# Tuning a nanobody against dTDP-4-dehydrorhamnose 3,5-epimerase

The surface this nanobody covers on bacterial dTDP-4-dehydrorhamnose 3,5-epimerase consists mostly of loops, with a short stretch of strand. It mixes hydrophobic side chains with polar and charged ones.

Target sequence: MKEKEFGQDEGKKVVNNVILKTNIFDIKIHPLKKISDQRGMVMHMLRCDTSHFSKFGEVYFSTIKENATKAWKKHLFMTQNLAVPVGKIKLVCFDDRKNSFSYGLIDEIYLGIEHFYLVTVPPLIWYGFQGIGACESLIANCTDMPHDPNEVVRKSESDESIPYKWF

Starting nanobody: QVQLVETGGGLVQPGGSLRLSCTASGFTFSKWTMTWYRQAPGKQRELVAVINHNASRINYTDSVRGRFTISRDNTKNMVYLQMNSLKPEDTAVYYCNVINNESWGQGTQVTVSS

A model of the two together, with the target as the first chain:
């Protein structure tokens, strides 16, 4: 209803909040809680009692250095729930699912301590990410199945079949 | 060396059904994810269905979900695709493959026309 208009109006008031501008219809973004006191903070990520939780598979962490790129992967079965509690990344997703409402579309999603959101990436979506903070970034991934390299398809970050170029 | 032989294609009317079979050899079939792809004339090959090693996880492209069923028989090294409620846009050559293998079999032609 309001995604494009909220993207313009809410996106301008929340332009530093890119969650209102997703182009791929089934990528979901949820704000995450940060709870602080004088000793530090607790950053909540994924709870089993939320409507967007399906099942627990695995939690793992990846790091990426500034300006480094890790792309492209497509998981055939695994749903990913991503958050970036340290640093800042650009997450890029590409939809090549034929007959998808968002076929051929690209999302660029900025994640980090100032954009603390859970991004759910469904199976069959190409994705990659680039470190854009001044330091190494930490990416947390909560999945709905154990990581299995036999369900991951890969393409080179320069592959021309994906209409995106990393700078 | 991986070998893949697809069978079961044919000519069928809209709304009809076909069952495709794929015989696989040259690798430990029971350890690997298997896929079905299709390619219409002048189009890129596209993923249709995928099934993991023990069939506990299955996925489909949206255009076939609810109409097509992938299955496997690890005792026979076979993967199947049951295609129901066929539409003209399902017309293509269908290929099976093991994940990340770059070689393709000859495929089997499926033609849906009145």
């Amino acid at each position: 209803m309001k995604e494009k208009e909220f993207g313009q109006d809410e996106g301008k008031k929340v332009v530093n909040n890119v969650i209102l501008k997703t182009n791929i219809f089934d990528i979901k973004i949820h704000p995450l809680k940060k709870i602080s006191d004088q000793r530090g903070m607790v950053m909540h990520m994924l709870r089993c009692d939320t409507s967007h939780f399906s099942k627990f598979g695995e939690v793992y962490f990846s790091t990426i250095k500034e300006n480094a790129t890790k792309a492209w992967k497509k998981h055939l079965f695994m749903t990913q729930n991503l958050a970036v509690p340290v640093g800042k990344i650009k997450l890029v997703c590409f939809d090549d699912r034929k007959n998808s409402f968002s076929y051929g579309l690209i999302d660029e999603i900025y994640l980090g301590i100032e954009h603390f959101y859970l991004v759910t990436v469904p199976p069959l979506i190409w994705y990659g990410f680039q470190g854009i903070g001044a330091c190494e970034s930490l990416i947390a991934n909560c999945t709905d199945m154990p990581h299995d390299p036999n369900e991951v398809v890969r393409k080179s970050e320069s592959d021309e079949s994906i209409p995106y170029k990393w700078f | 060396q991986v070998q893949l032989v697809e069978t079961g294609g044919g000519l069928v009317q809209p709304g009809g059904s076909l069952r495709l079979s794929c015989t696989a050899s040259g690798f430990t079939f029971s350890k690997w994810t298997m896929t079905w792809y299709r390619q219409a004339p002048g189009k890129q090959r596209e993923l249709v269905a995928v099934i993991n090693h023990n069939a506990s996880r299955i996925n489909y492209t949206d255009s076939v979900r609810g109409r097509f069923t992938i299955s496997r028989d690890n005792t026979k090294n076979m993967v199947y695709l049951q295609m129901n409620s066929l539409k003209p846009e399902d017309t293509a050559v269908y290929y099976c493959n093991v994940i990340n293998n770059e070689s393709w079999g000859q495929g089997t032609q499926v033609t849906v026309s009145s």

All structures here are models, and every verdict on binding is a prediction drawn from them, with nothing measured. Numbering runs sequentially along each chain rather than by an antibody scheme. Each mutant is built on, and compared with, the template, meaning the best design so far.

## Mutant 1

Problem: In the binder's CDR1 loop, T33 rests against target F77 and hydrogen-bonds to the backbone of target N150. What does T33→F do?

Solution: Predicted binding is reduced, and no reliable pose emerges. Phenylalanine lacks a hydroxyl for that hydrogen bond and may be too bulky here.

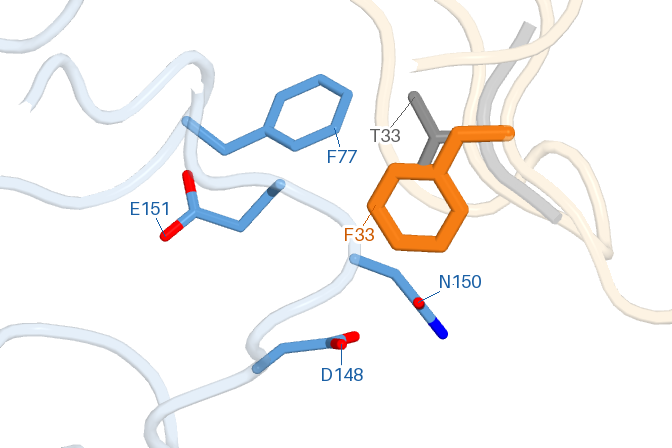
T33→F near target F77, D148, N150 and E151, with the old side chain gray, the new one orange and target residues blue. The close-ups each come from a single predicted structure, whose polar contacts are dashed; the text goes by what most predictions agree on, which may be fewer bonds.

## Mutant 2

Problem: Binder K31 in CDR1 grazes target N150, while N59 in CDR2 contacts target F77 and hydrogen-bonds to the target's L76 backbone. How does K31→D + N59→I fare?

Solution: The pair is predicted to be strongly deleterious, and the binder's placement becomes uncertain. Isoleucine cannot make asparagine's side-chain hydrogen bonds, but either mutation could contribute.

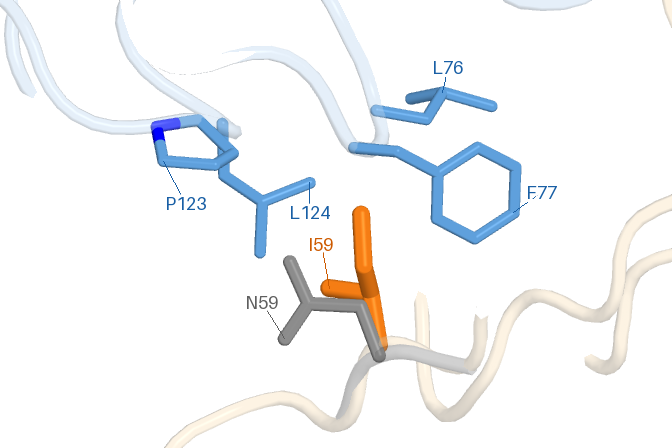
N59→I overlaid on the template's pose, with target L76, F77, P123 and L124.

## Mutant 3

Problem: V50 in the binder's CDR2 lies against target L76 and F77. What follows from V50→F?

Solution: Predicted binding is greatly reduced, with no dependable pose. A ring suits these hydrophobic neighbors chemically, so the likely trouble is lack of room.

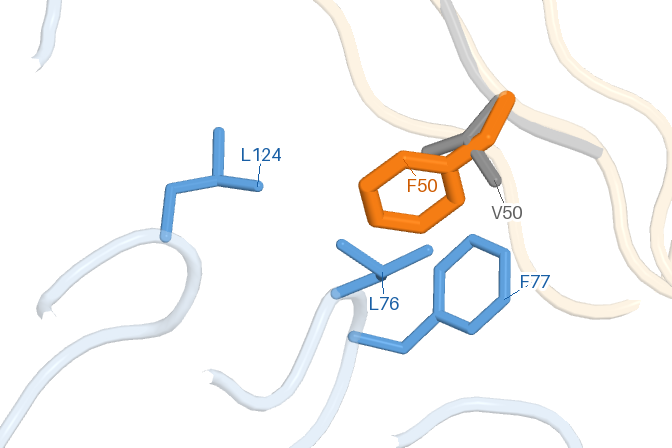
V50→F overlaid on the template's pose, with target L76, F77 and L124.

## Mutant 4

Problem: In CDR2, binder R57 contacts target F77 and M145 near the like-charged target K55, and binder I58 brushes F77. What is the effect of R57→S + I58→L?

Solution: This mutant is far inferior by the score and cannot be placed reliably. Serine probably cannot match arginine's reach, although the two mutations are not separated.

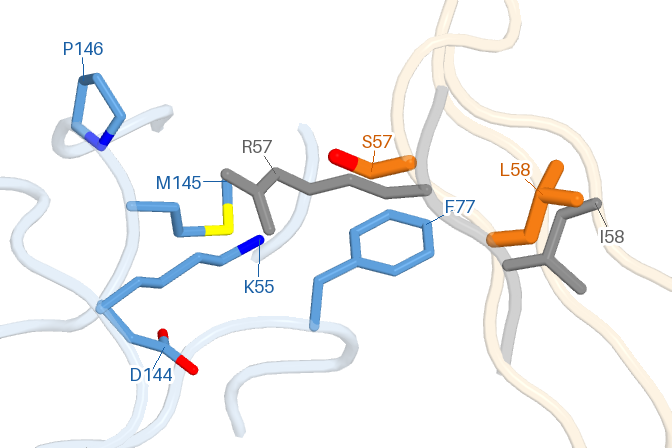
R57→S + I58→L with target K55, F77, D144, M145 and P146.

## Mutant 5

Problem: Binder I51 in CDR2 hardly reaches target F77, whereas I99 in CDR3 sits against target L76, N150, E151 and V153. What happens with I51→F + I99→M?

Solution: Predicted binding is sharply reduced, and the pose is unresolved. Phenylalanine might distort CDR2, or flexible methionine might fit less snugly than branched isoleucine.

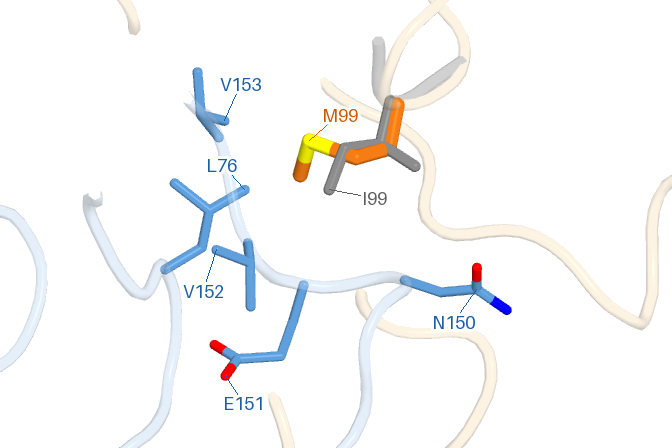
I99→M overlaid on the template's pose, with target L76 and N150 through V153.

## Mutant 6

Problem: Binder V50 touches target L76 and F77. How does V50→P compare?

Solution: Predicted binding is greatly improved, and this mutant becomes the template. P50 touches the same two residues, so the contacts alone do not explain the gain. Its compact ring may fit better or hold the backbone in a favorable shape.

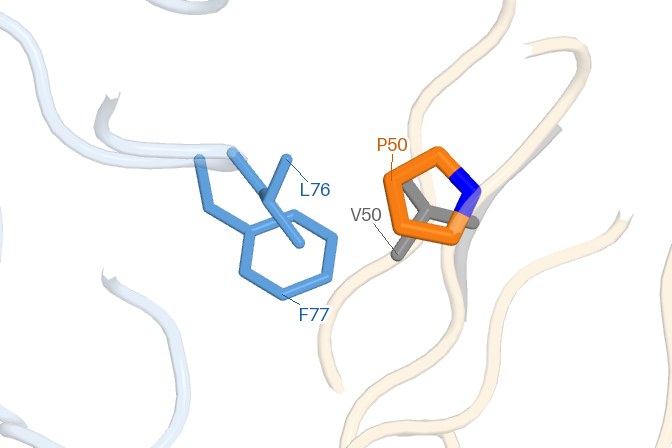
V50→P beside target L76 and F77.

## Mutant 7

Problem: In this template, the backbone of binder K31 hydrogen-bonds to target N150. What does K31→D do alone?

Solution: It is predicted to be deleterious. D31 only skims N150, but a backbone bond does not require lysine, so the cause may instead be charge reversal near a loop bearing the acidic target E151.

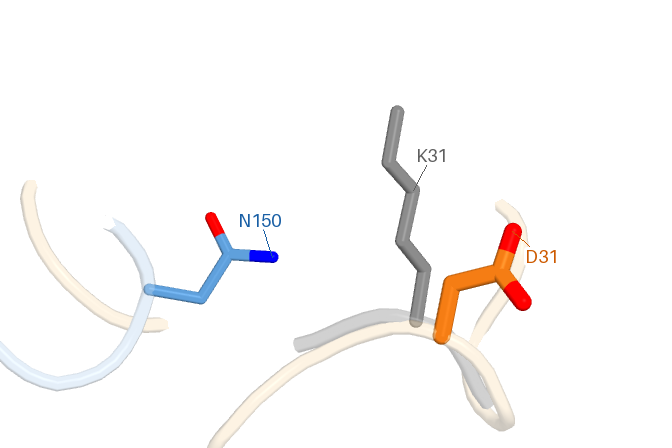
K31→D beside target N150.

## Mutant 8

Problem: Binder N59 hydrogen-bonds to the target's L76 backbone and leans on F77. What results from N59→W?

Solution: Predicted binding is much reduced. Yet W59 keeps both interactions and reaches target L124, while binder E46 gains a salt bridge to target K98 and binder R57 a hydrogen bond to the target's D144 backbone. These contacts do not explain the loss; accommodating the large ring may strain the fit.

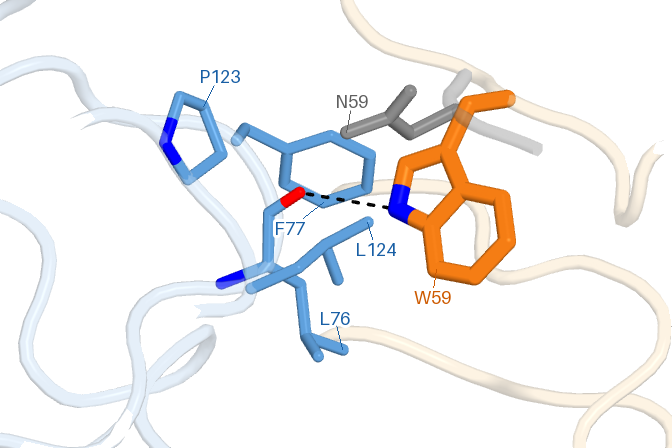
N59→W with target L76, F77, P123 and L124.

## Mutant 9

Problem: Binder T33 engages target F77 and the N150 backbone, and N100 in CDR3 hydrogen-bonds to the backbone of target V152 and R154. How does T33→S + N100→Y perform?

Solution: By the score it is far inferior, and no trustworthy pose remains. Losing threonine's methyl group, asparagine's hydrogen-bonding amide, or both could be responsible.

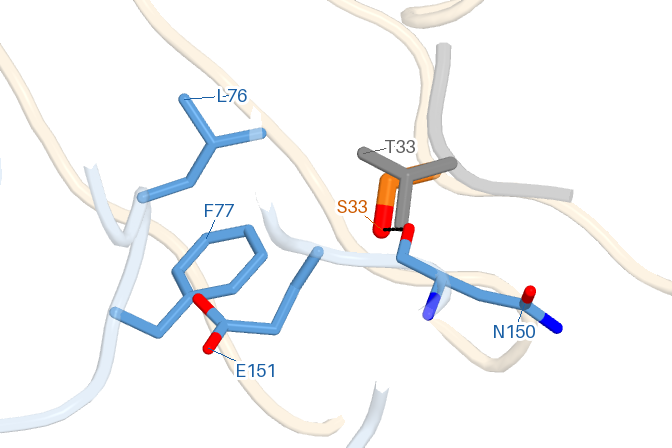
T33→S with target L76, F77, N150 and E151.

## Mutant 10

Problem: Binder R57 lies along target F77 and M145, close to the positive target K55. What does the charge reversal R57→D bring?

Solution: It is predicted to be strongly deleterious. D57 retains F77 but loses M145, although binder S63 gains a hydrogen bond to target N99. Packing by arginine's long side chain probably matters more than relieving the repulsion.

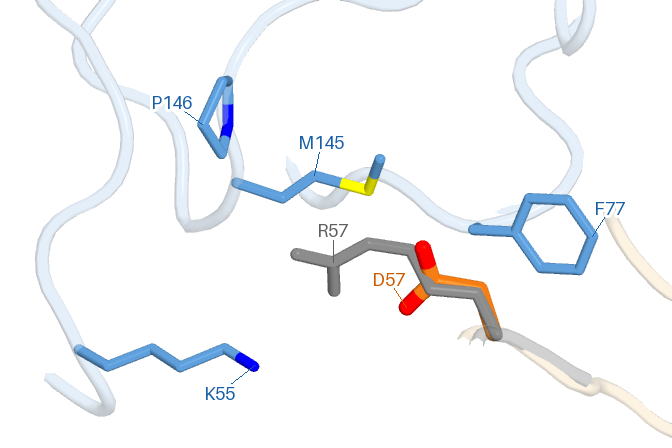
R57→D with target K55, F77, M145 and P146.

## Mutant 11

Problem: Binder W32 in CDR1 contacts target N150, and binder I99 now covers target N150 through V153. What comes of W32→F + I99→N?

Solution: Predicted binding is reduced. F32 still meets N150, while binder N99 contacts and hydrogen-bonds to N150 but gives up E151, V152 and V153. That lost packing is a plausible cause, though neither mutation is isolated.

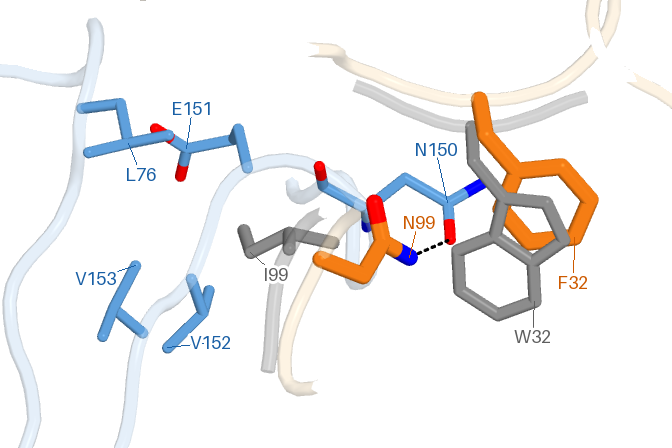
W32→F + I99→N with target L76 and N150 through V153.

## Mutant 12

Problem: Binder T33 touches target F77 and bonds to the N150 backbone. What is expected of T33→E?

Solution: Predicted binding is greatly reduced, leaving no reliable pose. As with phenylalanine, a larger side chain may not fit, and partly burying a charge could add to the cost.

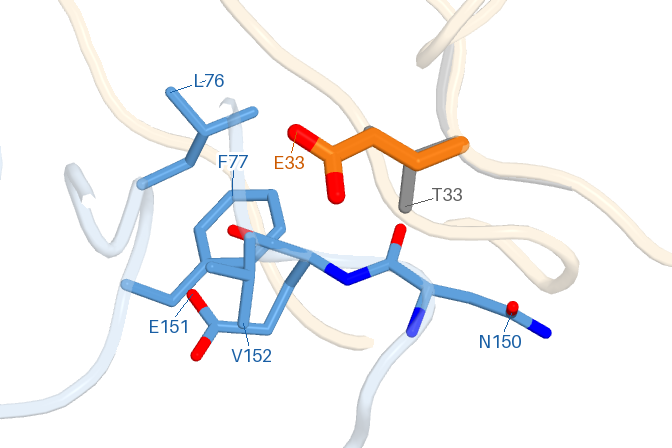
T33→E overlaid on the template's pose, with target L76, F77, N150, E151 and V152.

## Mutant 13

Problem: In CDR2, binder A55 has no consistent target contact, and I58 just grazes target F77. How does A55→G + I58→T turn out?

Solution: The pair is predicted to be beneficial, and both mutations join the template. G55 and T58 engage the target no more than their predecessors, but binder framework residue S63 gains a hydrogen bond to target N99. The benefit may be indirect, through loop shape, and cannot be assigned to either mutation.

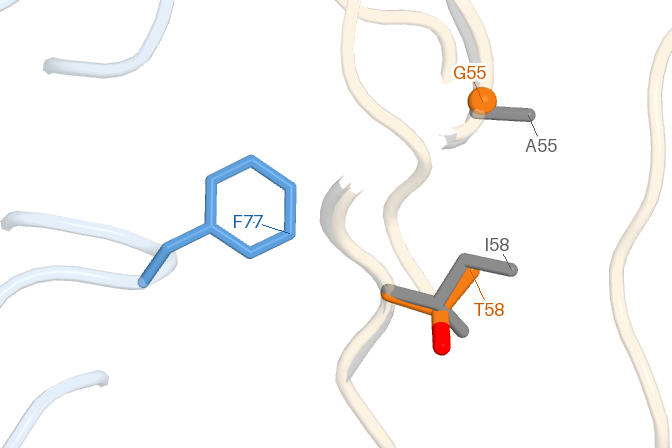
A55→G + I58→T with target F77.

## Mutant 14

Problem: Binder P50 meets target L76 and F77, and binder I99 rests on target E151, V152 and V153. What does P50→V + I99→V do?

Solution: Predicted binding is sharply reduced. V50 keeps both partners, but V99 only brushes the target, and binder N100 loses its bond to the target's R154 backbone. Undoing proline probably costs much, given mutant 6, and the shorter residue at 99 may also loosen CDR3.

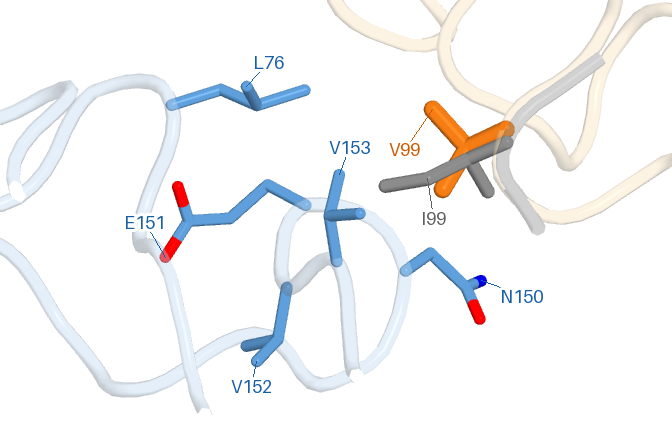
I99→V with target L76 and N150 through V153.

## Mutant 15

Problem: Binder K31 still makes a backbone hydrogen bond to target N150. How does K31→D fare on the current template?

Solution: It is again inferior by the score. This time the hydrogen bond survives, which suggests that the side chain's charge matters more than that bond.

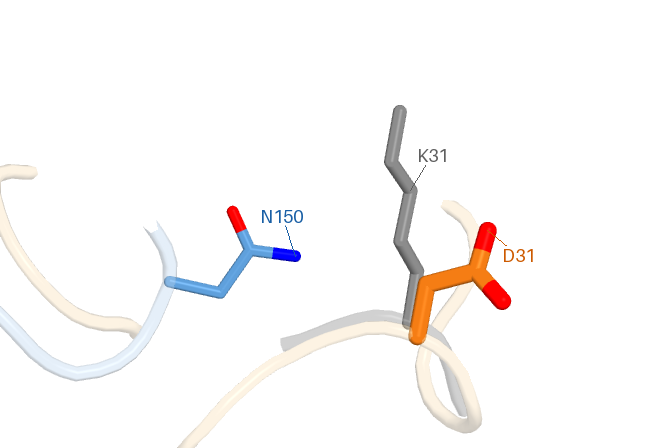
K31→D next to target N150.

## Mutant 16

Problem: Binder W32 lies against target N150. What is the effect of W32→R?

Solution: Predicted binding is improved, and the mutation is kept. R32 makes only glancing contact with N150, so packing does not explain the gain. A positive charge may suit the nearby acidic target residues, consistent with the K31→D results.

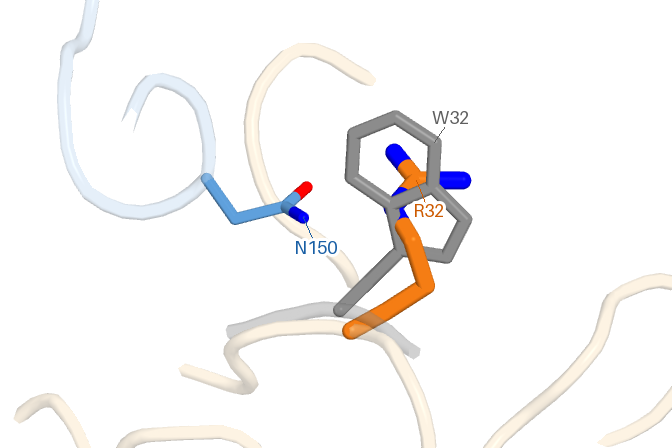
W32→R beside target N150.

## The resulting design and its lessons

The best design is mutant 16, carrying W32→R + V50→P + A55→G + I58→T. Its predicted binding is greatly improved over the start, and its interface is modeled with confidence.

Final sequence: QVQLVETGGGLVQPGGSLRLSCTASGFTFSKRTMTWYRQAPGKQRELVAPINHNGSRTNYTDSVRGRFTISRDNTKNMVYLQMNSLKPEDTAVYYCNVINNESWGQGTQVTVSS

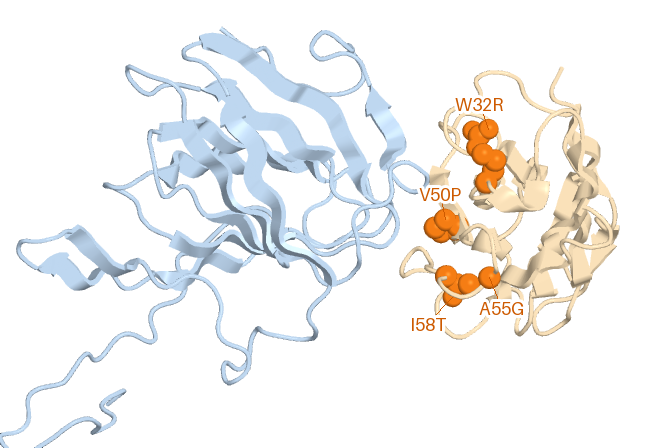
The final complex, with the target pale blue, the binder pale orange and the mutated side chains as orange spheres.

The predictions favor a binder that surrounds target F77 with T33, P50, N52, R57 and N59. Position 50 does best with compact proline, and position 57 with a long side chain that reaches target M145. In CDR3, branched, hydrophobic I99 covers target L76 and E151 through V153. The binder's framework adds E46 against target K98 and L47 against target L124.

Small polar side chains are favored where the binder hydrogen-bonds to the target backbone: T33 to N150, N59 to L76, and N100 to V152 and R154. Toward the edge, the predictions prefer positive residues at binder positions 31 and 32, and G55 paired with T58. They argue against aromatic bulk at 33, 50 and 59, and against acidic side chains at 31, 33 and 57.